# Mutating a minibinder against an ERAP1-like C-terminal domain

A tryptophan, with its broad aromatic ring, is the landmark of this mostly helical site on an arthropod ERAP1-like C-terminal domain-containing protein.

Target sequence: MKRVLEFAMSDEVRSQDTVFVIISVAMTKVGRELAWNFLQENWQVLMERYQGGFLIARLVKSTTENFASEERAQELEAFFKEHPSPGTERTVQQSVETIRLNAEWLARDKDDIRAYLQSVCN

Starting binder, 72 residues: GPAERAALAARLRRKLRPHLRRYRRRYRRALRNSGAGLSERQIDYQVAIRARLLEELVDEAVDEQVEAVMAQ

The two are predicted to dock like this:
């Protein structure tokens, strides 16, 4: 997956297709953290390429909203405080809210599911 | 063996199915009652995120339980 992300930034991939490749990686469980780390490492290039448009906001939203921990919510807040991008502030706020809701839901239902599966097998 | 593992995993997923439907319904209700004024499209979008995370959680939990059973 890291090589797919590097390829997406290359001249062989059209600028608008780069965003969708990164988003596709971010949708997977394994690729989610890789795509977020990649976005942070390449933020200046991505911002300059897509700034002020729909694609940069979509990239931010789709790479971040599937996380589910308070740690990730705070990491997002800290990163975009240090690297502000006009036009993405609302998107970042919405992603942070989504991540926190995911964390709340996941913590409760995880225990229920594990307990149920144990009971079915015992 | 691999056939036994697959059969157990399928059985566990089948037994989970009504509980997963209940989790999705409960989550949708919580979003409607949140006071955030979300449209049905926004609620559908948020439920889809949770459904993805729920499927990932189920995959992990089922695999863990199958391994625990097969180790005995």
């Amino acid at each position: 997956m890291k090589r797919v992300l590097e390829f997406a930034m290359s001249d062989e991939v059209r600028s608008q297709d780069t965003v969708f490749v990164i988003i596709s990686v971010a949708m997977t469980k394994v690729g989610r953290e890789l795509a977020w780390n990649f976005l942070q490492e390449n933020w200046q290039v991505l911002m300059e390429r897509y700034q002020g448009g729909f694609l940069i906001a979509r990239l931010v939203k789709s790479t971040t909203e599937n996380f589910a921990s308070e740690e990730r919510a705070q990491e997002l807040e800290a990163f975009f405080k240090e690297h502000p991008s006009p036009g993405t502030e609302r998107t970042v706020q919405q992603s942070v809210e989504t991540i926190r809701l995911n964390a709340e839901w996941l913590a409760r239902d995880k225990d229920d599911i594990r307990a149920y599966l144990q009971s079915v097998c015992n | 063996g691999p056939a036994e593992r697959a059969a157990l995993a399928a059985r566990l997923r089948r037994k989970l199915r009504p509980h997963l439907r209940r989790y999705r319904r409960r989550y949708r209700r919580a979003l409607r009652n949140s006071g955030a004024g979300l449209s049905e499209r926004q609620i559908d979008y948020q439920v889809a995120i949770r459904a993805r995370l729920l499927e990932e959680l189920v995959d992990e939990a089922v695999d863990e339980q199958v391994e625990a059973v097969m180790a005995q």

That tryptophan is the target's W105, and the binder meets the surface around it with two helices. All structures and binding outcomes here are computed, and none comes from a laboratory measurement. Each step makes one mutation in the reference, the best design so far, and a mutation is carried forward only where the text says so.

Step 1. Binder L20, in helix 1, only grazes target I113. Does L to E at position 20 improve or worsen binding? Prediction: Neither; it looks neutral. The glutamate makes no lasting target contact, and there was probably little to lose at this peripheral position.

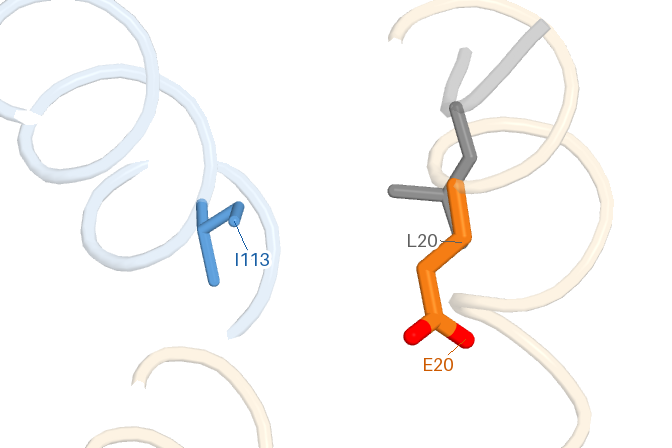
L to E at position 20 near target I113, with the old side chain gray, the new one orange and target residues blue. Only one of the repeated predictions is pictured each time, with dashes for its possible hydrogen bonds; the description keeps to bonds found in a majority of the models.

Step 2. Binder L54, in helix 2, rests against target W105. True or false: L to F at position 54 would impair recognition of the target? Prediction: True, recognition would be impaired. The phenylalanine lies against target D109 and I113 instead. Binder R26 loses its salt bridge to target D109, and binder Y45 its hydrogen bond to target K61, suggesting that the larger ring disturbs the surrounding fit.

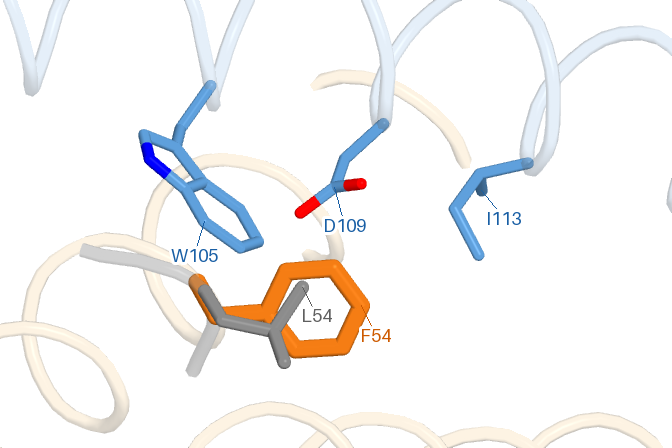
L to F at position 54, with target W105, D109 and I113.

Step 3. Binder L16, in helix 1, nestles among target I113, Y116 and L117. Were the binder to carry L to S at position 16, how would it fare? Prediction: Likely worse than the reference. Serine keeps none of these contacts and is probably too small and polar for this hydrophobic patch. A new hydrogen bond from binder R11 to the target's V120 backbone does not compensate, nor does binder V58 reaching target I113.

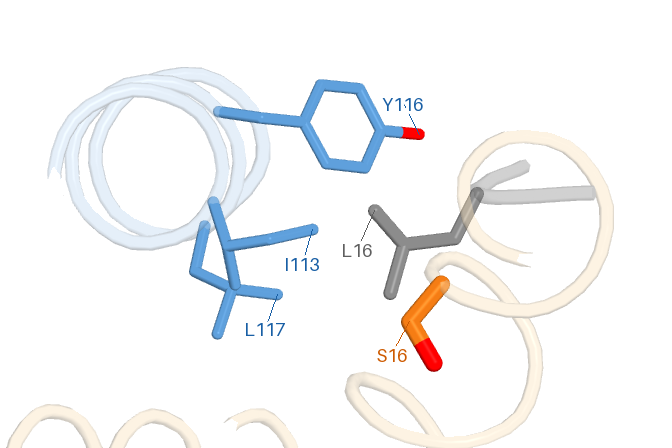
L to S at position 16, with target I113, Y116 and L117.

Step 4. Binder L53, in helix 2, touches target N102 and W105. Can you tell whether L to I at position 53 improves or worsens binding? Prediction: Worsens it. Isoleucine keeps target N102 and reaches A68 and L106, but leaves W105. The two side chains are the same size, so shape is the likely cause: isoleucine branches closer to the backbone.

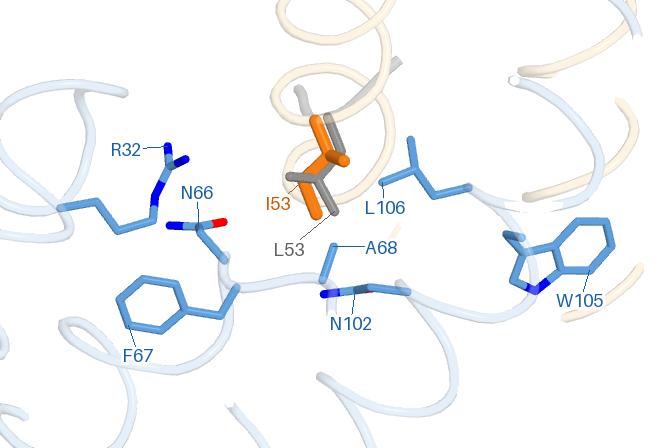
L to I at position 53, with target A68, N102, W105 and L106.

Step 5. Binder L57, in helix 2, lies against target L106, K110 and I113. L to P at position 57 would impair recognition: true? Prediction: True, recognition would suffer. Proline retains target L106 and K110, but binder Y45 and R52 lose their hydrogen bonds to target K61 and N66, respectively. Proline lacks the backbone NH that a helix relies on, so a distorted helix 2 may explain these distant losses.

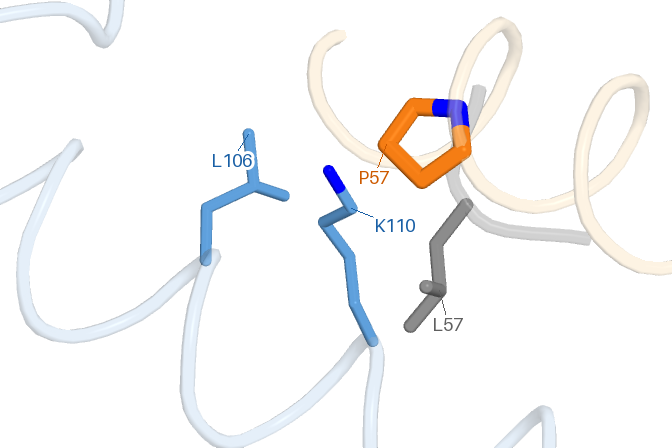
L to P at position 57, with the old binder laid onto the new pose beside target L106 and K110.

Step 6. Binder L53 still contacts target N102 and W105. How would a binder with L to V at position 53 fare? Prediction: Likely worse than the reference. Valine trades both partners for target N66 and L106. Like isoleucine, it branches at the beta carbon, which suggests that leucine's shape and greater helix preference suit this spot.

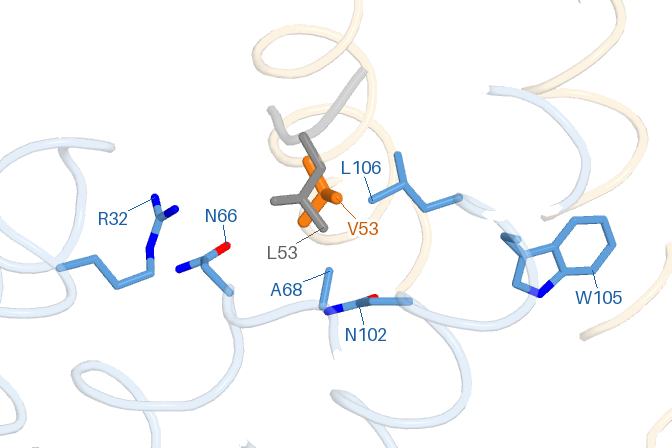
L to V at position 53, with target N66, N102, W105 and L106.

Step 7. Binder I49, in helix 2, leans on target E65. Does I to P at position 49 improve or worsen binding? Prediction: Worsens it greatly. The proline merely brushes target N66, while binder Y45 lets go of target E65 and binder R52 loses its hydrogen bond to N66. Proline probably disrupts the stretch of helix that positions both neighbors.

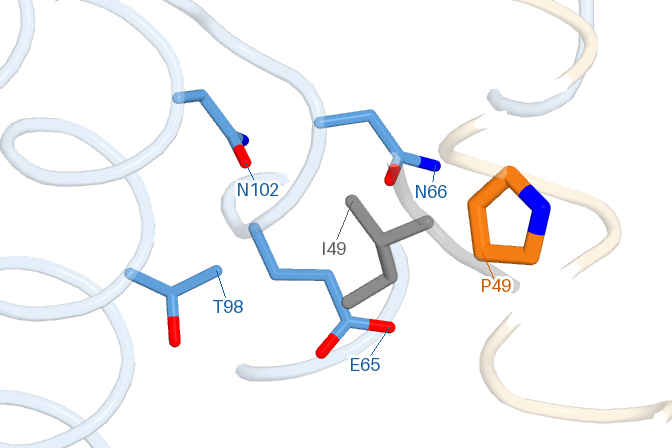
I to P at position 49, with target E65, N66, T98 and N102.

Step 8. Binder E60, in helix 2, has only glancing contact with target K29. Is it true that E to Q at position 60 would impair recognition? Prediction: Yes, recognition would be impaired. Glutamine just reaches target R114, and the salt bridge from binder R26 to target D109 disappears. The local contacts explain little, though a negative charge may be useful near the target's basic K29 and R114.

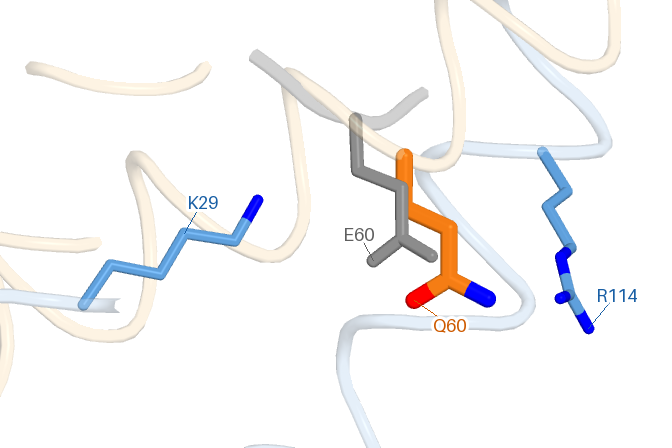
E to Q at position 60, with target K29 and R114.

Step 9. Binder E64, in helix 2, forms a salt bridge with target R114. Were the binder to carry E to Q at position 64, how would it fare? Prediction: Likely on par with the reference. The uncharged glutamine hardly touches R114. Salt bridges open to water often contribute little, which may be the case here.

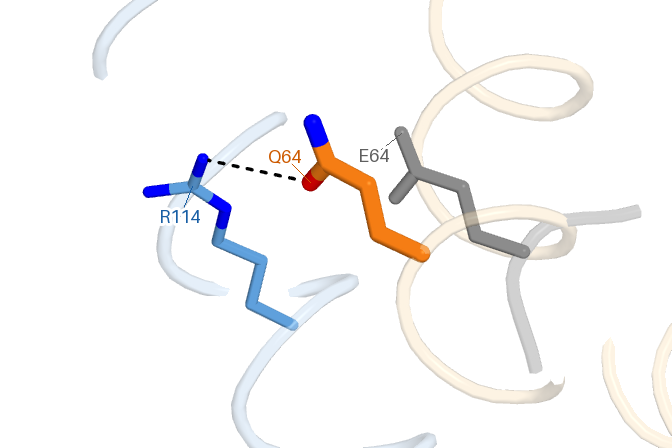
E to Q at position 64, with target R114.

Step 10. Binder Y23, in helix 1, sits against target D109 and I113. Can you tell whether Y to I at position 23 improves or worsens binding? Prediction: Improves it, and this design becomes the reference. Isoleucine keeps the I113 contact. Binder H19 gains a hydrogen bond to target D112 and binder L57 reaches target D109, although binder K15 stops packing against target Y116. A compact hydrophobic side chain may let the helices settle more comfortably.

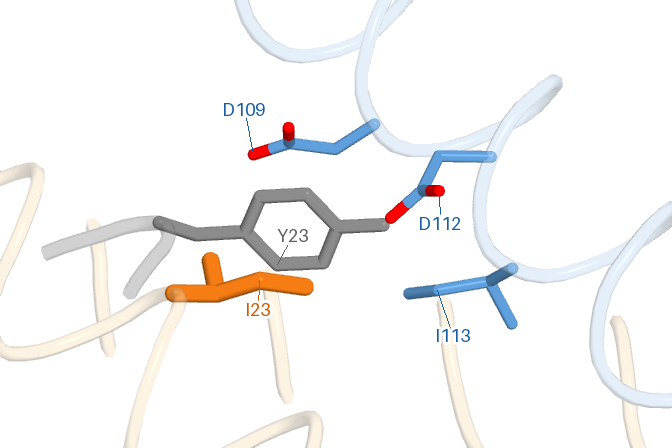
Y to I at position 23, with target D109, D112 and I113.

Step 11. In the new reference, binder E64 still pairs with target R114. True or false: E to G at position 64 would impair recognition? Prediction: False; recognition stays steady. Glycine has no stable target contact, again suggesting that this salt bridge adds little.

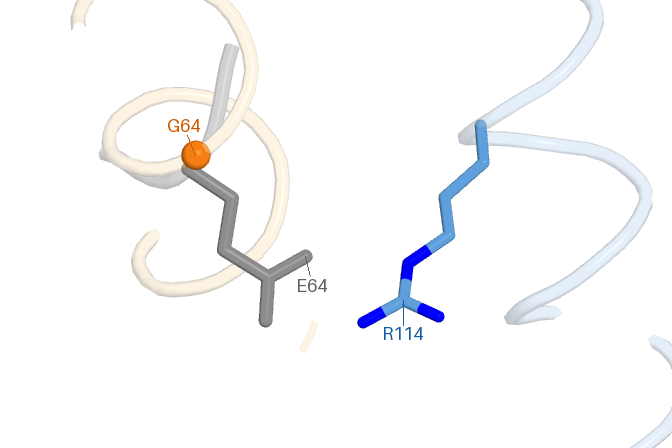
E to G at position 64, with target R114.

Step 12. Binder L54 now only skims target I113. How would a binder with L to I at position 54 fare? Prediction: Likely worse than the reference. Isoleucine lightly touches target D109 and I113. Binder L20 gains packing against I113, while binder Y27 loses its packing against D109. These faint contacts do not settle the cause, but both replacements for L54 cost helix 1 a contact with D109, so leucine may help align the helices.

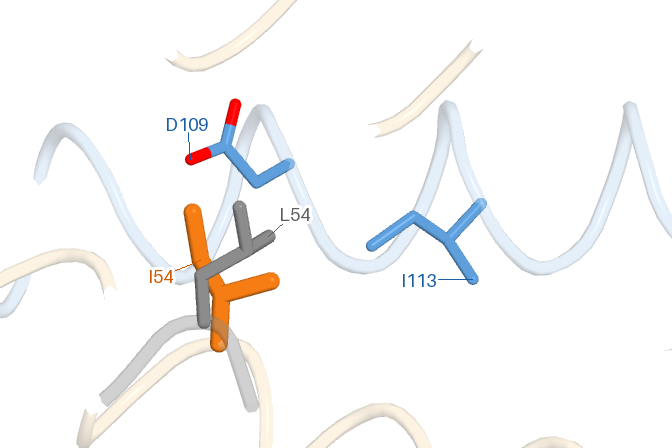
L to I at position 54, with target D109 and I113.

Step 13. Binder R52, in helix 2, lies along target M27 and hydrogen-bonds to target N66. Does R to L at position 52 improve or worsen binding? Prediction: Worsens it. Leucine touches target M27, T28 and K29, but its side chain cannot hydrogen-bond, and binder Y45 also loses its bond to target K61. Extra packing by binder I49 and L53 apparently cannot replace these polar links.

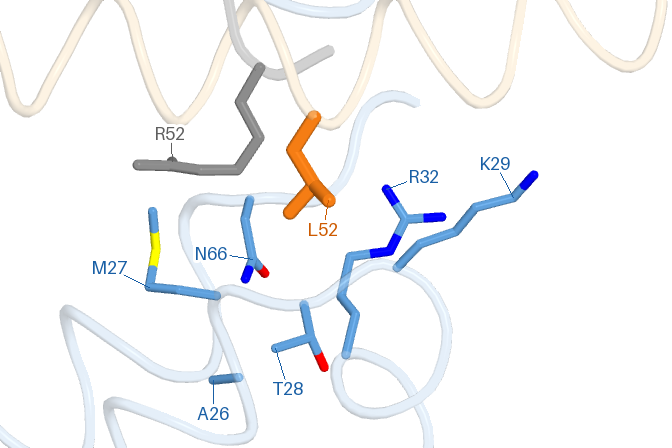
R to L at position 52, with target M27, T28, K29 and N66.

Step 14. Binder R50, in helix 2, rests on target W105. R to Y at position 50 would impair recognition: true? Prediction: Not true; recognition would improve, and Y50 joins I23 in the reference. The tyrosine presses against target W105 and L106 and hydrogen-bonds to target D109 and the W105 backbone. Binder Y27 shifts from D109 to target L101, and binder I23 takes over from L57 in touching D109. A ring with a polar tip seems well matched to this mixed surface.

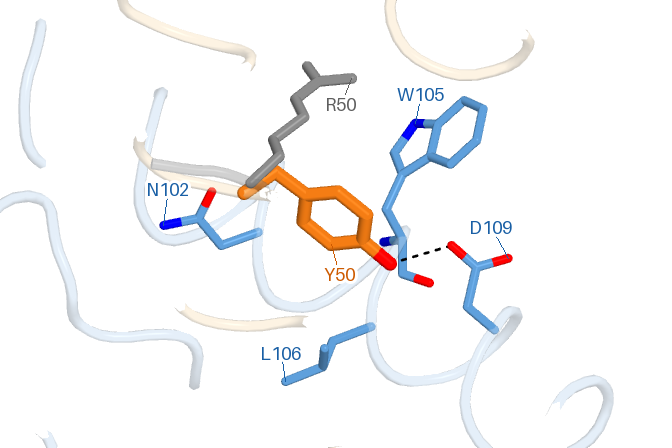
R to Y at position 50, with target N102, W105, L106 and D109.

Step 15. Binder H19, in helix 1, hydrogen-bonds to target D112 and touches target Y116. Were the binder to carry H to I at position 19, how would it fare? Prediction: Likely on par with the reference. Isoleucine gives up the hydrogen bond but stays against Y116, where binder K15 regains its packing. Covering that ring may matter more than bonding to D112.

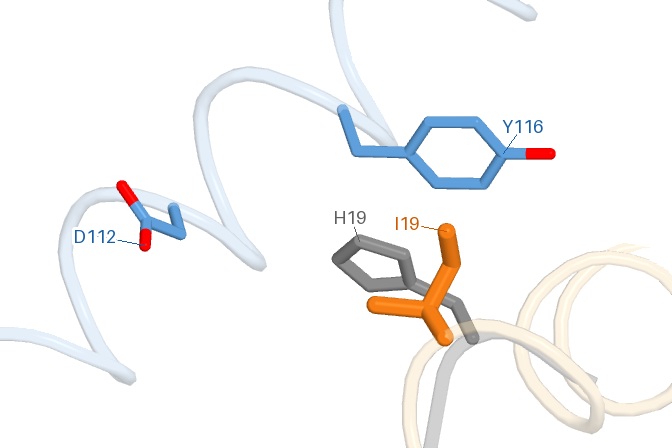
H to I at position 19, with target D112 and Y116.

Step 16. Binder L20 remains at the fringe of target I113. Can you tell whether L to I at position 20 improves or worsens binding? Prediction: Neither; it looks neutral. Isoleucine makes fuller contact with I113, while binder R26 loses its salt bridge to target D109. Since glutamate is also tolerated, this position probably contributes little.

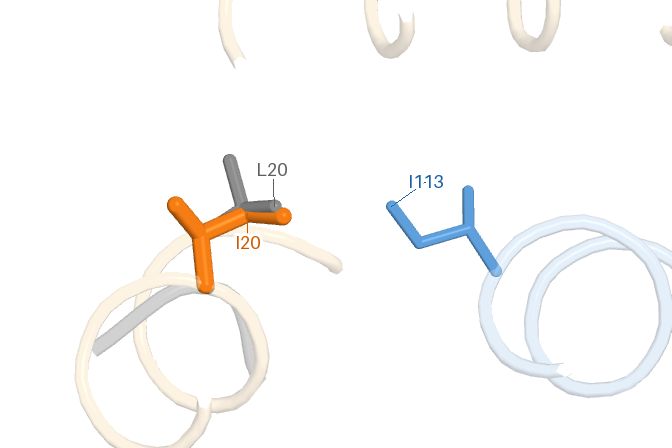
L to I at position 20, with target I113.

Step 17. Binder E64 retains its salt bridge to target R114. Is it true that E to Y at position 64 would impair recognition? Prediction: No; recognition stays steady. The tyrosine finds no consistent partner on the target. Together with glutamine and glycine, it suggests that neither size nor charge matters much here.

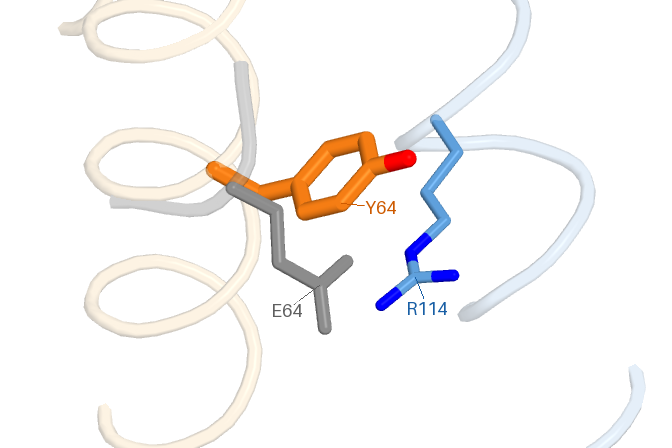
E to Y at position 64, with target R114.

Step 18. Binder L57 contacts target L106, K110 and I113. How would a binder with L to H at position 57 fare? Prediction: Likely on par with the reference. Histidine keeps L106 and K110 and loses I113, just as proline does. This supports the inference that proline's penalty comes from its effect on the backbone.

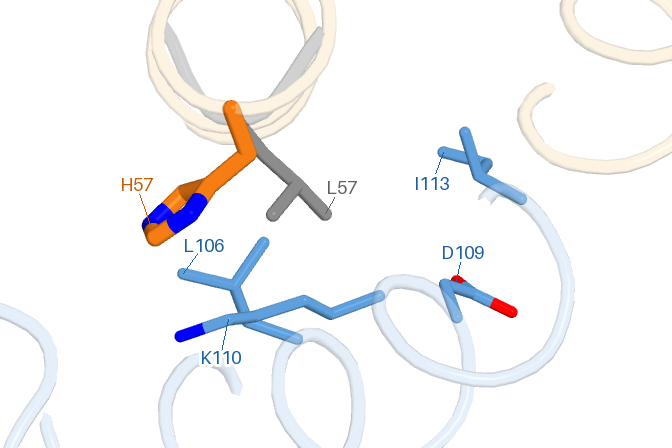
L to H at position 57, with target L106, D109, K110 and I113.

The best design carries Y to I at position 23 and R to Y at position 50. It is predicted to bind far better than the starting design, and its interface is modelled with confidence.

Final binder: GPAERAALAARLRRKLRPHLRRIRRRYRRALRNSGAGLSERQIDYQVAIYARLLEELVDEAVDEQVEAVMAQ

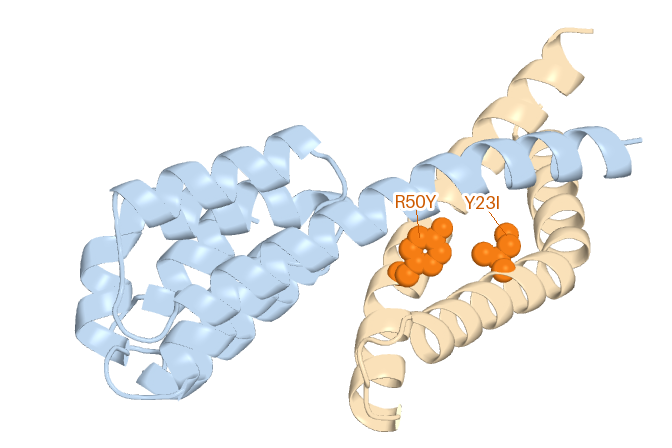
The whole final complex, with the target pale blue, the binder pale orange and the side chains that differ from the start as orange spheres.

What does this target want from a binder? The predictions favor hydrophobic cover along the target's surface from W105 to L117. On the binder, that means leucine at 16 against target I113, Y116 and L117, a compact isoleucine at 23 beside I113, and tyrosine at 50, which both packs against W105 and hydrogen-bonds to target D109. They also favor keeping the binder's leucines at 53 and 54, isoleucine at 49 against target E65, arginine at 52 for its bond to target N66 and, for less clear reasons, glutamate at 60.

The predictions disfavor proline in helix 2, especially at binder position 49, as well as a small polar residue at 16, beta-branched residues at 53 or 54, and phenylalanine at 54. Binder positions 19, 20 and 64 tolerate the replacements tried, and 57 accepts histidine, so a contact seen in a model does not always add to predicted binding.